Side-chain substitutions in a minibinder against bacterial thymidylate synthase

The target is a bacterial protein annotated as thymidylate synthase. Its site is a short helix and a neighbouring strand and loop, where exposed hydrophobic side chains lie among charged ones.

Target sequence: MDVIDQASQSEELVVNKSKFIGYTLVAQSRSGFLTQVHNIQKKNPGCNHIAFAYQIKTQSGVDSYFNDAGEPSGTAGKPLLNILEMKHITNSGLAVVRFYGGINLGTGGLARAYSKAGMMALSKTKLTPFVSLFYYNLTIKYNMLEIITNVIQKNDGIILDKDFGENVMLLIQLTKEGADEIVMHYPSVSINEREQPS

Starting binder, a 78-residue helical minibinder: MNKKVEREFEKAARAMLKIASQDGLSAKQFKKALKRMIKSFLKEQPPKQRKKIEKELKKIAKRIERKFKKALRKKARQ

Every structure and binding effect here comes from computation, and none has been measured. Each trial modifies the best design so far, which I call the parent.

At the start, the binder's first helix lies across target L145, E146 and T149 and reaches I159, K162 and F164 on the strand. Its second helix meets target Y142, N143, F164 and G165.

Trial 1 combines A15->H and I19->Q, and predicted affinity stands far below the parent's. Both sit in the first helix. Histidine keeps alanine's contact with target E146 and adds L145. Glutamine hydrogen-bonds to target K162 but gives up isoleucine's packing against L145, T149 and I159. Losing that nonpolar cover is a plausible cause, though the substitutions aren't separated.

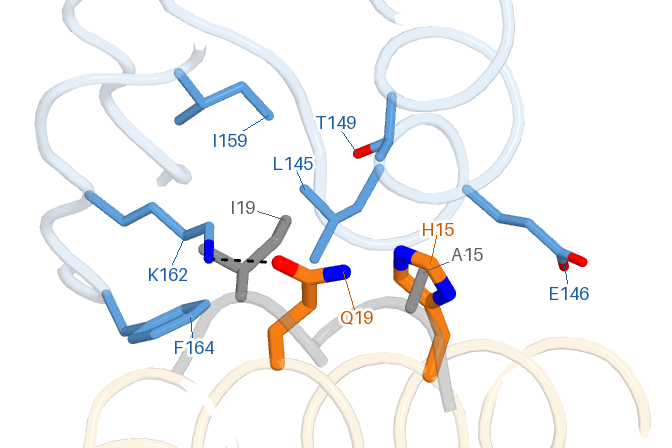
A15->H and I19->Q near target L145, E146, I159 and K162, with old side chains gray, new ones orange and target residues blue. Throughout, dashed lines are the polar contacts of just the one model drawn; the description keeps to bonds found in a majority of the models.

Trial 2, D23->N with M37->Q, shows a large loss in computed affinity. In the parent, D23 on the first helix forms a salt bridge with target K162, and M37 on the second rests against target Y142. The variant cannot be placed reliably, so I can only infer that removing the charge, making position 37 more polar, or both, is costly.

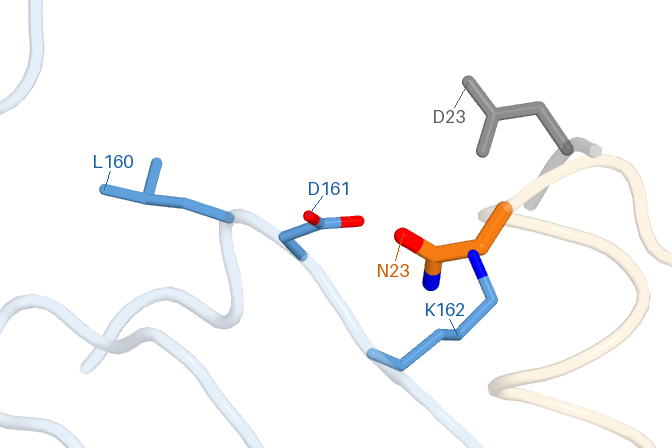
D23->N beside target L160, D161 and K162, with the variant laid onto the parent's pose.

With A15->P and E44->K in trial 3, predicted binding goes down sharply. Binder A15 normally touches target E146, while E44 in the second helix only grazes target N143. No convincing complex emerges. Proline lacks the backbone hydrogen that a helix needs and may distort this one, but the charge reversal could also contribute.

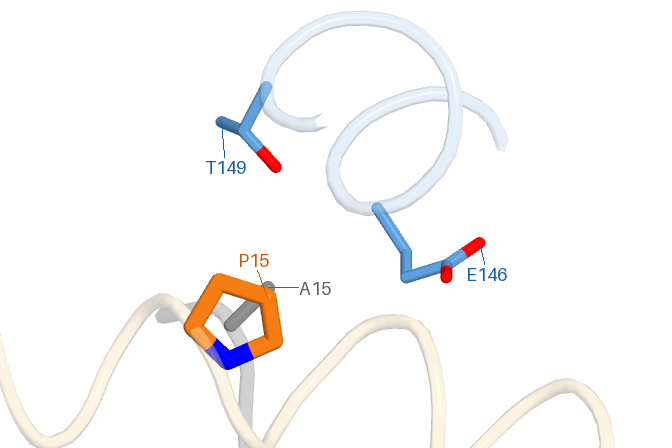
A15->P near target E146 and T149, with the variant superimposed on the parent's pose.

Trial 4 makes A33->M alone, and modelled affinity ends up well below the parent's. This second-helix position still touches target F164, but the binder shifts. New contacts appear, including a salt bridge from binder K43 to target E166, while binder K11, M16 and I19 lose target E146, L145 and T149, respectively. The longer side chain probably doesn't fit without displacing the first helix.

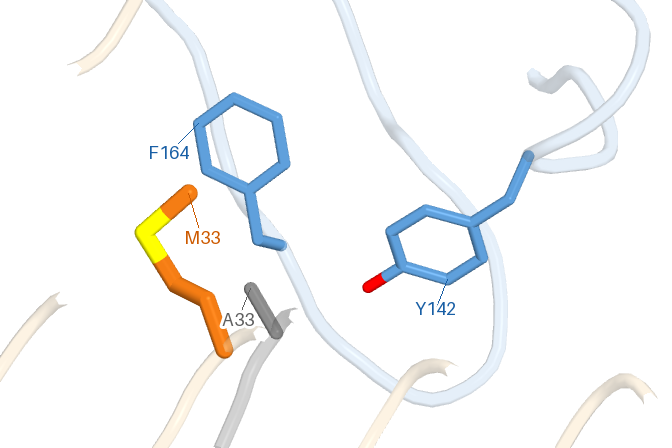
A33->M beside target Y142 and F164.

Trial 5 pairs K11->E with E44->R, for a large predicted loss in affinity. Binder K11, on the first helix, lies against target E146, so glutamate there would bring like charges together. Arginine also reverses the charge near target N143. Without a dependable pose, neither explanation can be singled out.

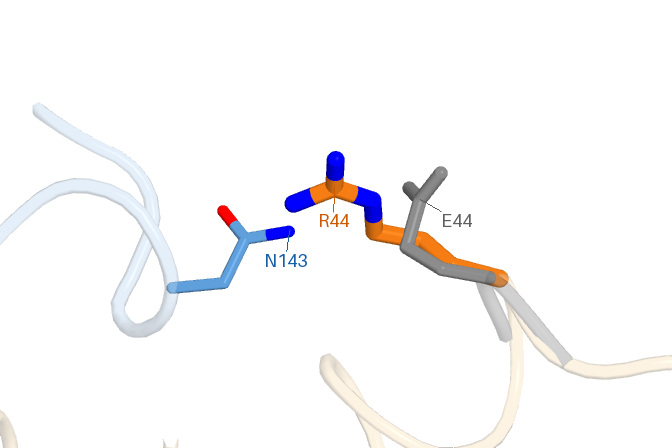
E44->R near target N143, with the variant placed in the parent's pose.

When trial 6 introduces A33->K, computed binding falls steeply. The small alanine against target F164 becomes a long, charged residue, and the binder's placement becomes uncertain. Together with the methionine result, this suggests a shortage of room, perhaps compounded here by the cost of burying a charge.

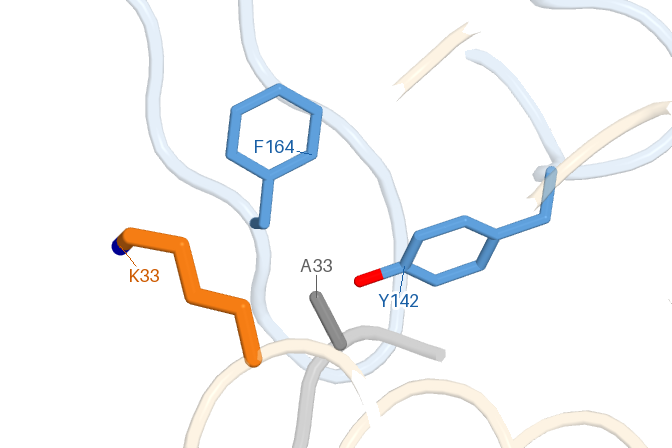
A33->K beside target Y142 and F164.

After M16->W and Q22->V in trial 7, expected affinity is far lower than the parent's. Both are in the first helix, where M16 nestles among target Y142, L145 and F164 and Q22 has no consistent partner. The variant has no trustworthy pose. My guess is that rigid, bulky tryptophan cannot fit where flexible methionine does, although valine is also a poorer helix former than glutamine.

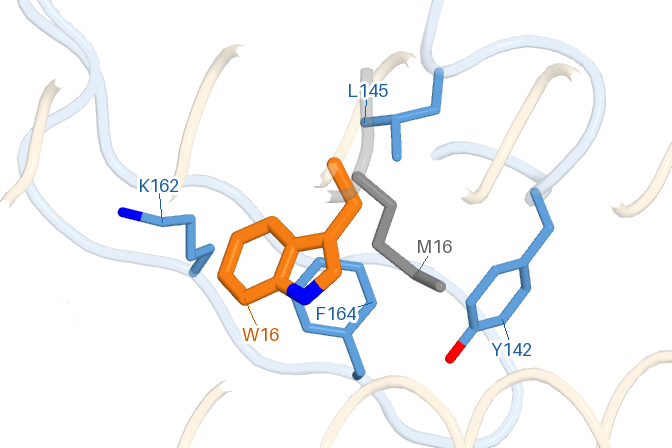
M16->W among target Y142, L145, K162 and F164.

Trial 8, M16->Y with D23->P, brings a heavy loss in predicted affinity. Tyrosine puts a ring and a hydroxyl into methionine's hydrophobic niche. Proline removes the charge that pairs with target K162 and may disturb the end of the first helix. Either could explain why no clear binding arrangement is found.

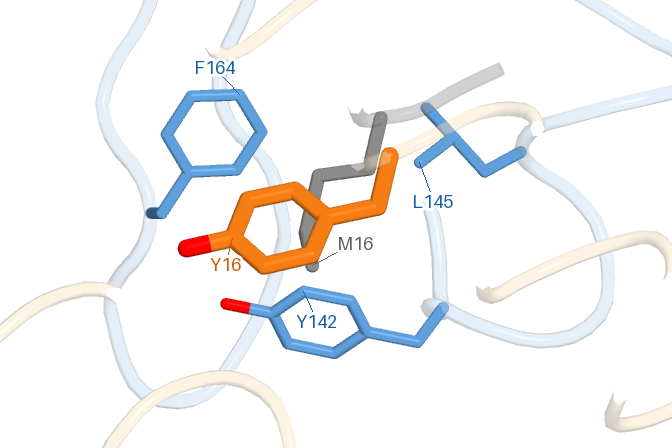
M16->Y among target Y142, L145 and F164.

With F41->M and E44->R in trial 9, modelled binding drops a long way. In the parent, F41 on the second helix leans on target N143, with E44 close by. The variant's contacts can't be established. Every variant with a positive residue at 44 has fared badly, but each carries another substitution, so the charge is only a suspect.

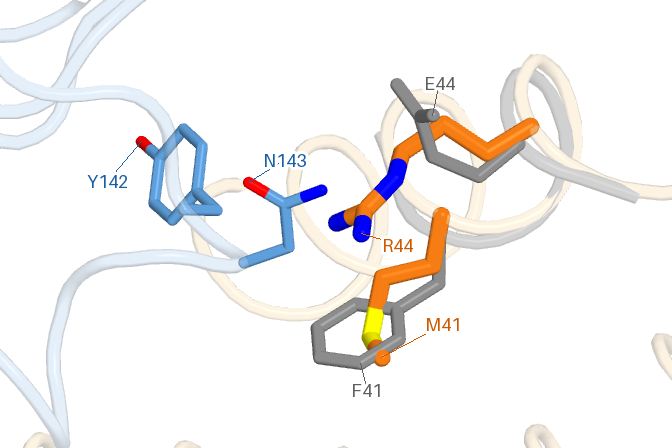
F41->M and E44->R near target Y142 and N143, with the variant overlaid on the parent's pose.

Trial 10 makes R36->H, and predicted affinity stands above the parent's. On the second helix, histidine retains arginine's packing against target Y142 and G165 but loses its hydrogen bond to the F164 backbone. Elsewhere, binder A15 gains target L145, binder F41 gains target Y142 as M16 loses it, and binder K43 forms a salt bridge with target E166. A compact ring may let the helices settle more favorably. H36 is carried forward.

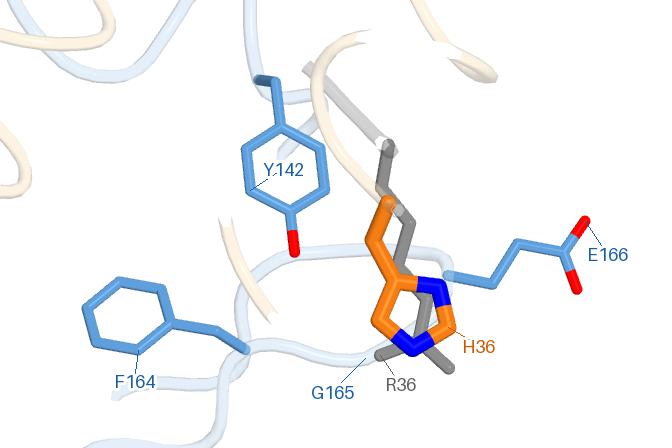
R36->H beside target Y142, F164, G165 and E166.

Trial 11, K11->R on this new parent, gives essentially no change in computed affinity. Arginine rests against target E146 just as lysine does, while binder S40 loses its contact with target Y142. Either long, positive side chain seems to suit this acidic neighbour. The parent keeps K11.

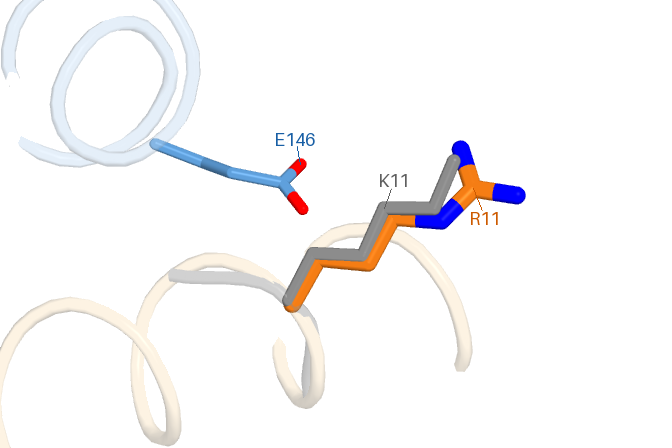
K11->R next to target E146.

With A33->G and F41->Y in trial 12, predicted binding stays about where it is. Glycine only brushes target Y142 and F164, and tyrosine preserves phenylalanine's contacts with target Y142 and N143. Binder M16 and S40 lose target L145 and Y142, respectively. A tiny residue at 33 and an aromatic at 41 appear acceptable together, but neither substitution is kept.

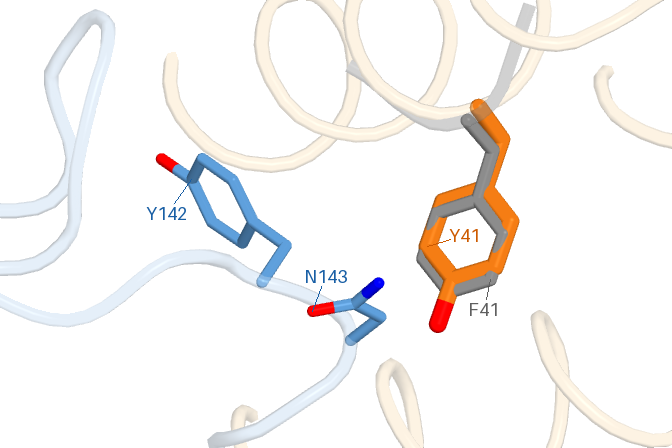
F41->Y beside target Y142 and N143.

After K18->M and D23->N in trial 13, modelled affinity is roughly level with the parent's. In the first helix, K18's hydrogen bond to target Q153 gives way to a glancing contact. N23 replaces the salt bridge to target K162 with packing and a hydrogen bond from its own backbone. The salt bridge thus looks dispensable, which points toward M37->Q as the problem in trial 2, though the background differs. The parent is unchanged.

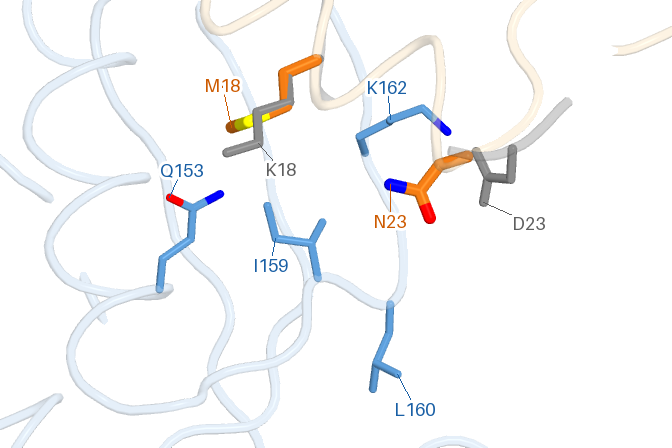
K18->M and D23->N near target Q153, I159, L160 and K162.

Trial 14 combines M16->Y and A33->M, with a large loss in expected affinity. Both parent residues touch target F164, and M16 also meets target L145. The variant yields no reliable complex. Enlarging two side chains around the same target ring probably crowds it, consistent with the earlier trials at these positions.

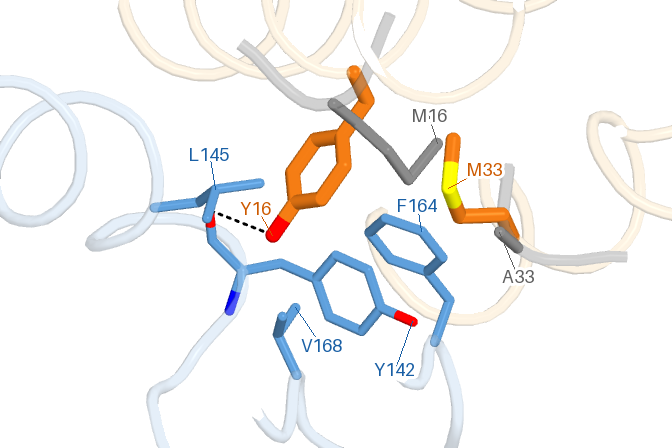
M16->Y and A33->M around target Y142, L145, F164 and V168.

With D23->F and A71->V in trial 15, predicted binding goes up. Phenylalanine trades the salt bridge for packing along target I159, L160, D161 and K162. Binder Q22 gains a hydrogen bond to the target I159 backbone and binder E44 a salt bridge to target K141, while binder I19 loses target T149. Position 71, in the third helix, makes no lasting target contact before or after. F23 is therefore the likelier contributor, perhaps by covering more of the strand, but it isn't tested alone. Both substitutions are carried forward.

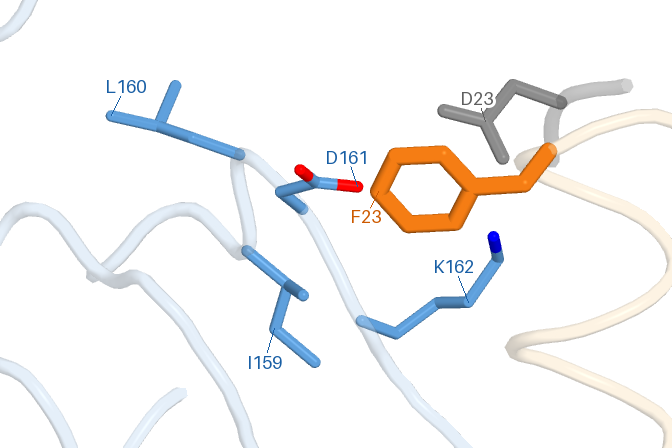
D23->F alongside target I159, L160, D161 and K162.

Trial 16 makes E8->L, and computed affinity is about equal to the parent's. Neither side chain at this early first-helix position engages the target consistently, which probably explains the indifference. E8 stays.

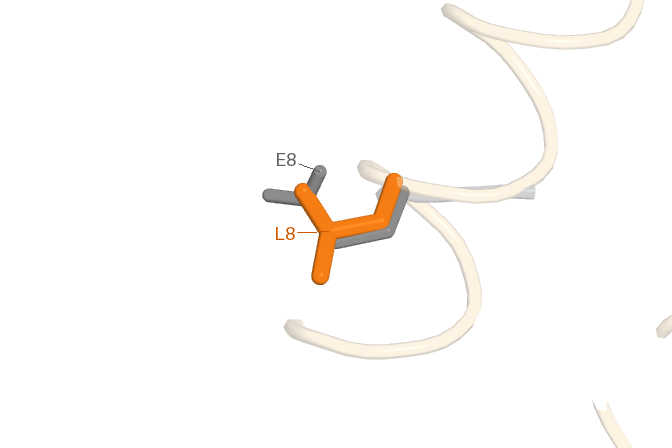
E8->L, with no target residue near enough to be drawn.

The best design overall comes from trial 15 and carries D23->F, R36->H and A71->V. Its predicted binding is far better than the starting design's, and its interface is modelled with confidence.

Final sequence: MNKKVEREFEKAARAMLKIASQFGLSAKQFKKALKHMIKSFLKEQPPKQRKKIEKELKKIAKRIERKFKKVLRKKARQ

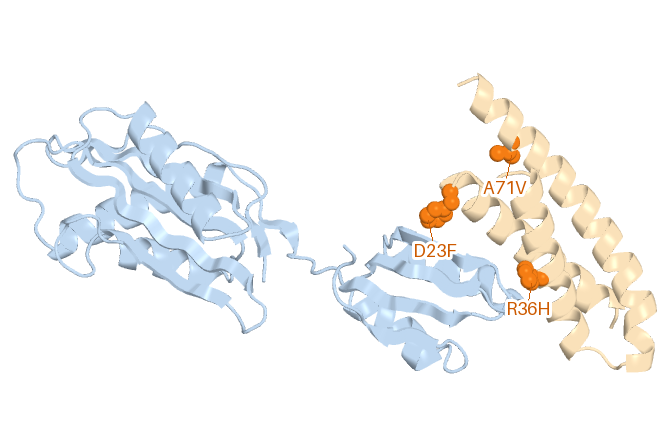
The whole final complex, with the target pale blue, the binder pale orange and side chains that differ from the start as orange spheres.

For this target, the predictions favor a snug, mostly nonpolar core over Y142, L145 and F164, supplied by binder A15, M16, I19, L25, A33, M37 and F41. The clearest preferences, from single substitutions, are a small residue at 33 and histidine over arginine at 36. Paired substitutions more tentatively support flexible methionine at 16, hydrophobic residues at 19 and 37, an aromatic at 41, and phenylalanine at 23 along the target strand.

Around that core, the favored design places lysine at 11 (arginine looks comparable) beside target E146, binder K43 against target E166 and binder E44 against target K141, with binder Q22 reaching the strand backbone. The predictions argue against long side chains at 33 and, less directly, against bulky rings at 16, glutamine at 19 or 37, proline in the first helix, and charge reversals at 11 or 44. Both predicted gains give up an existing polar interaction while other contacts form, so judge a hydrogen bond or salt bridge here by how the whole interface fits around it.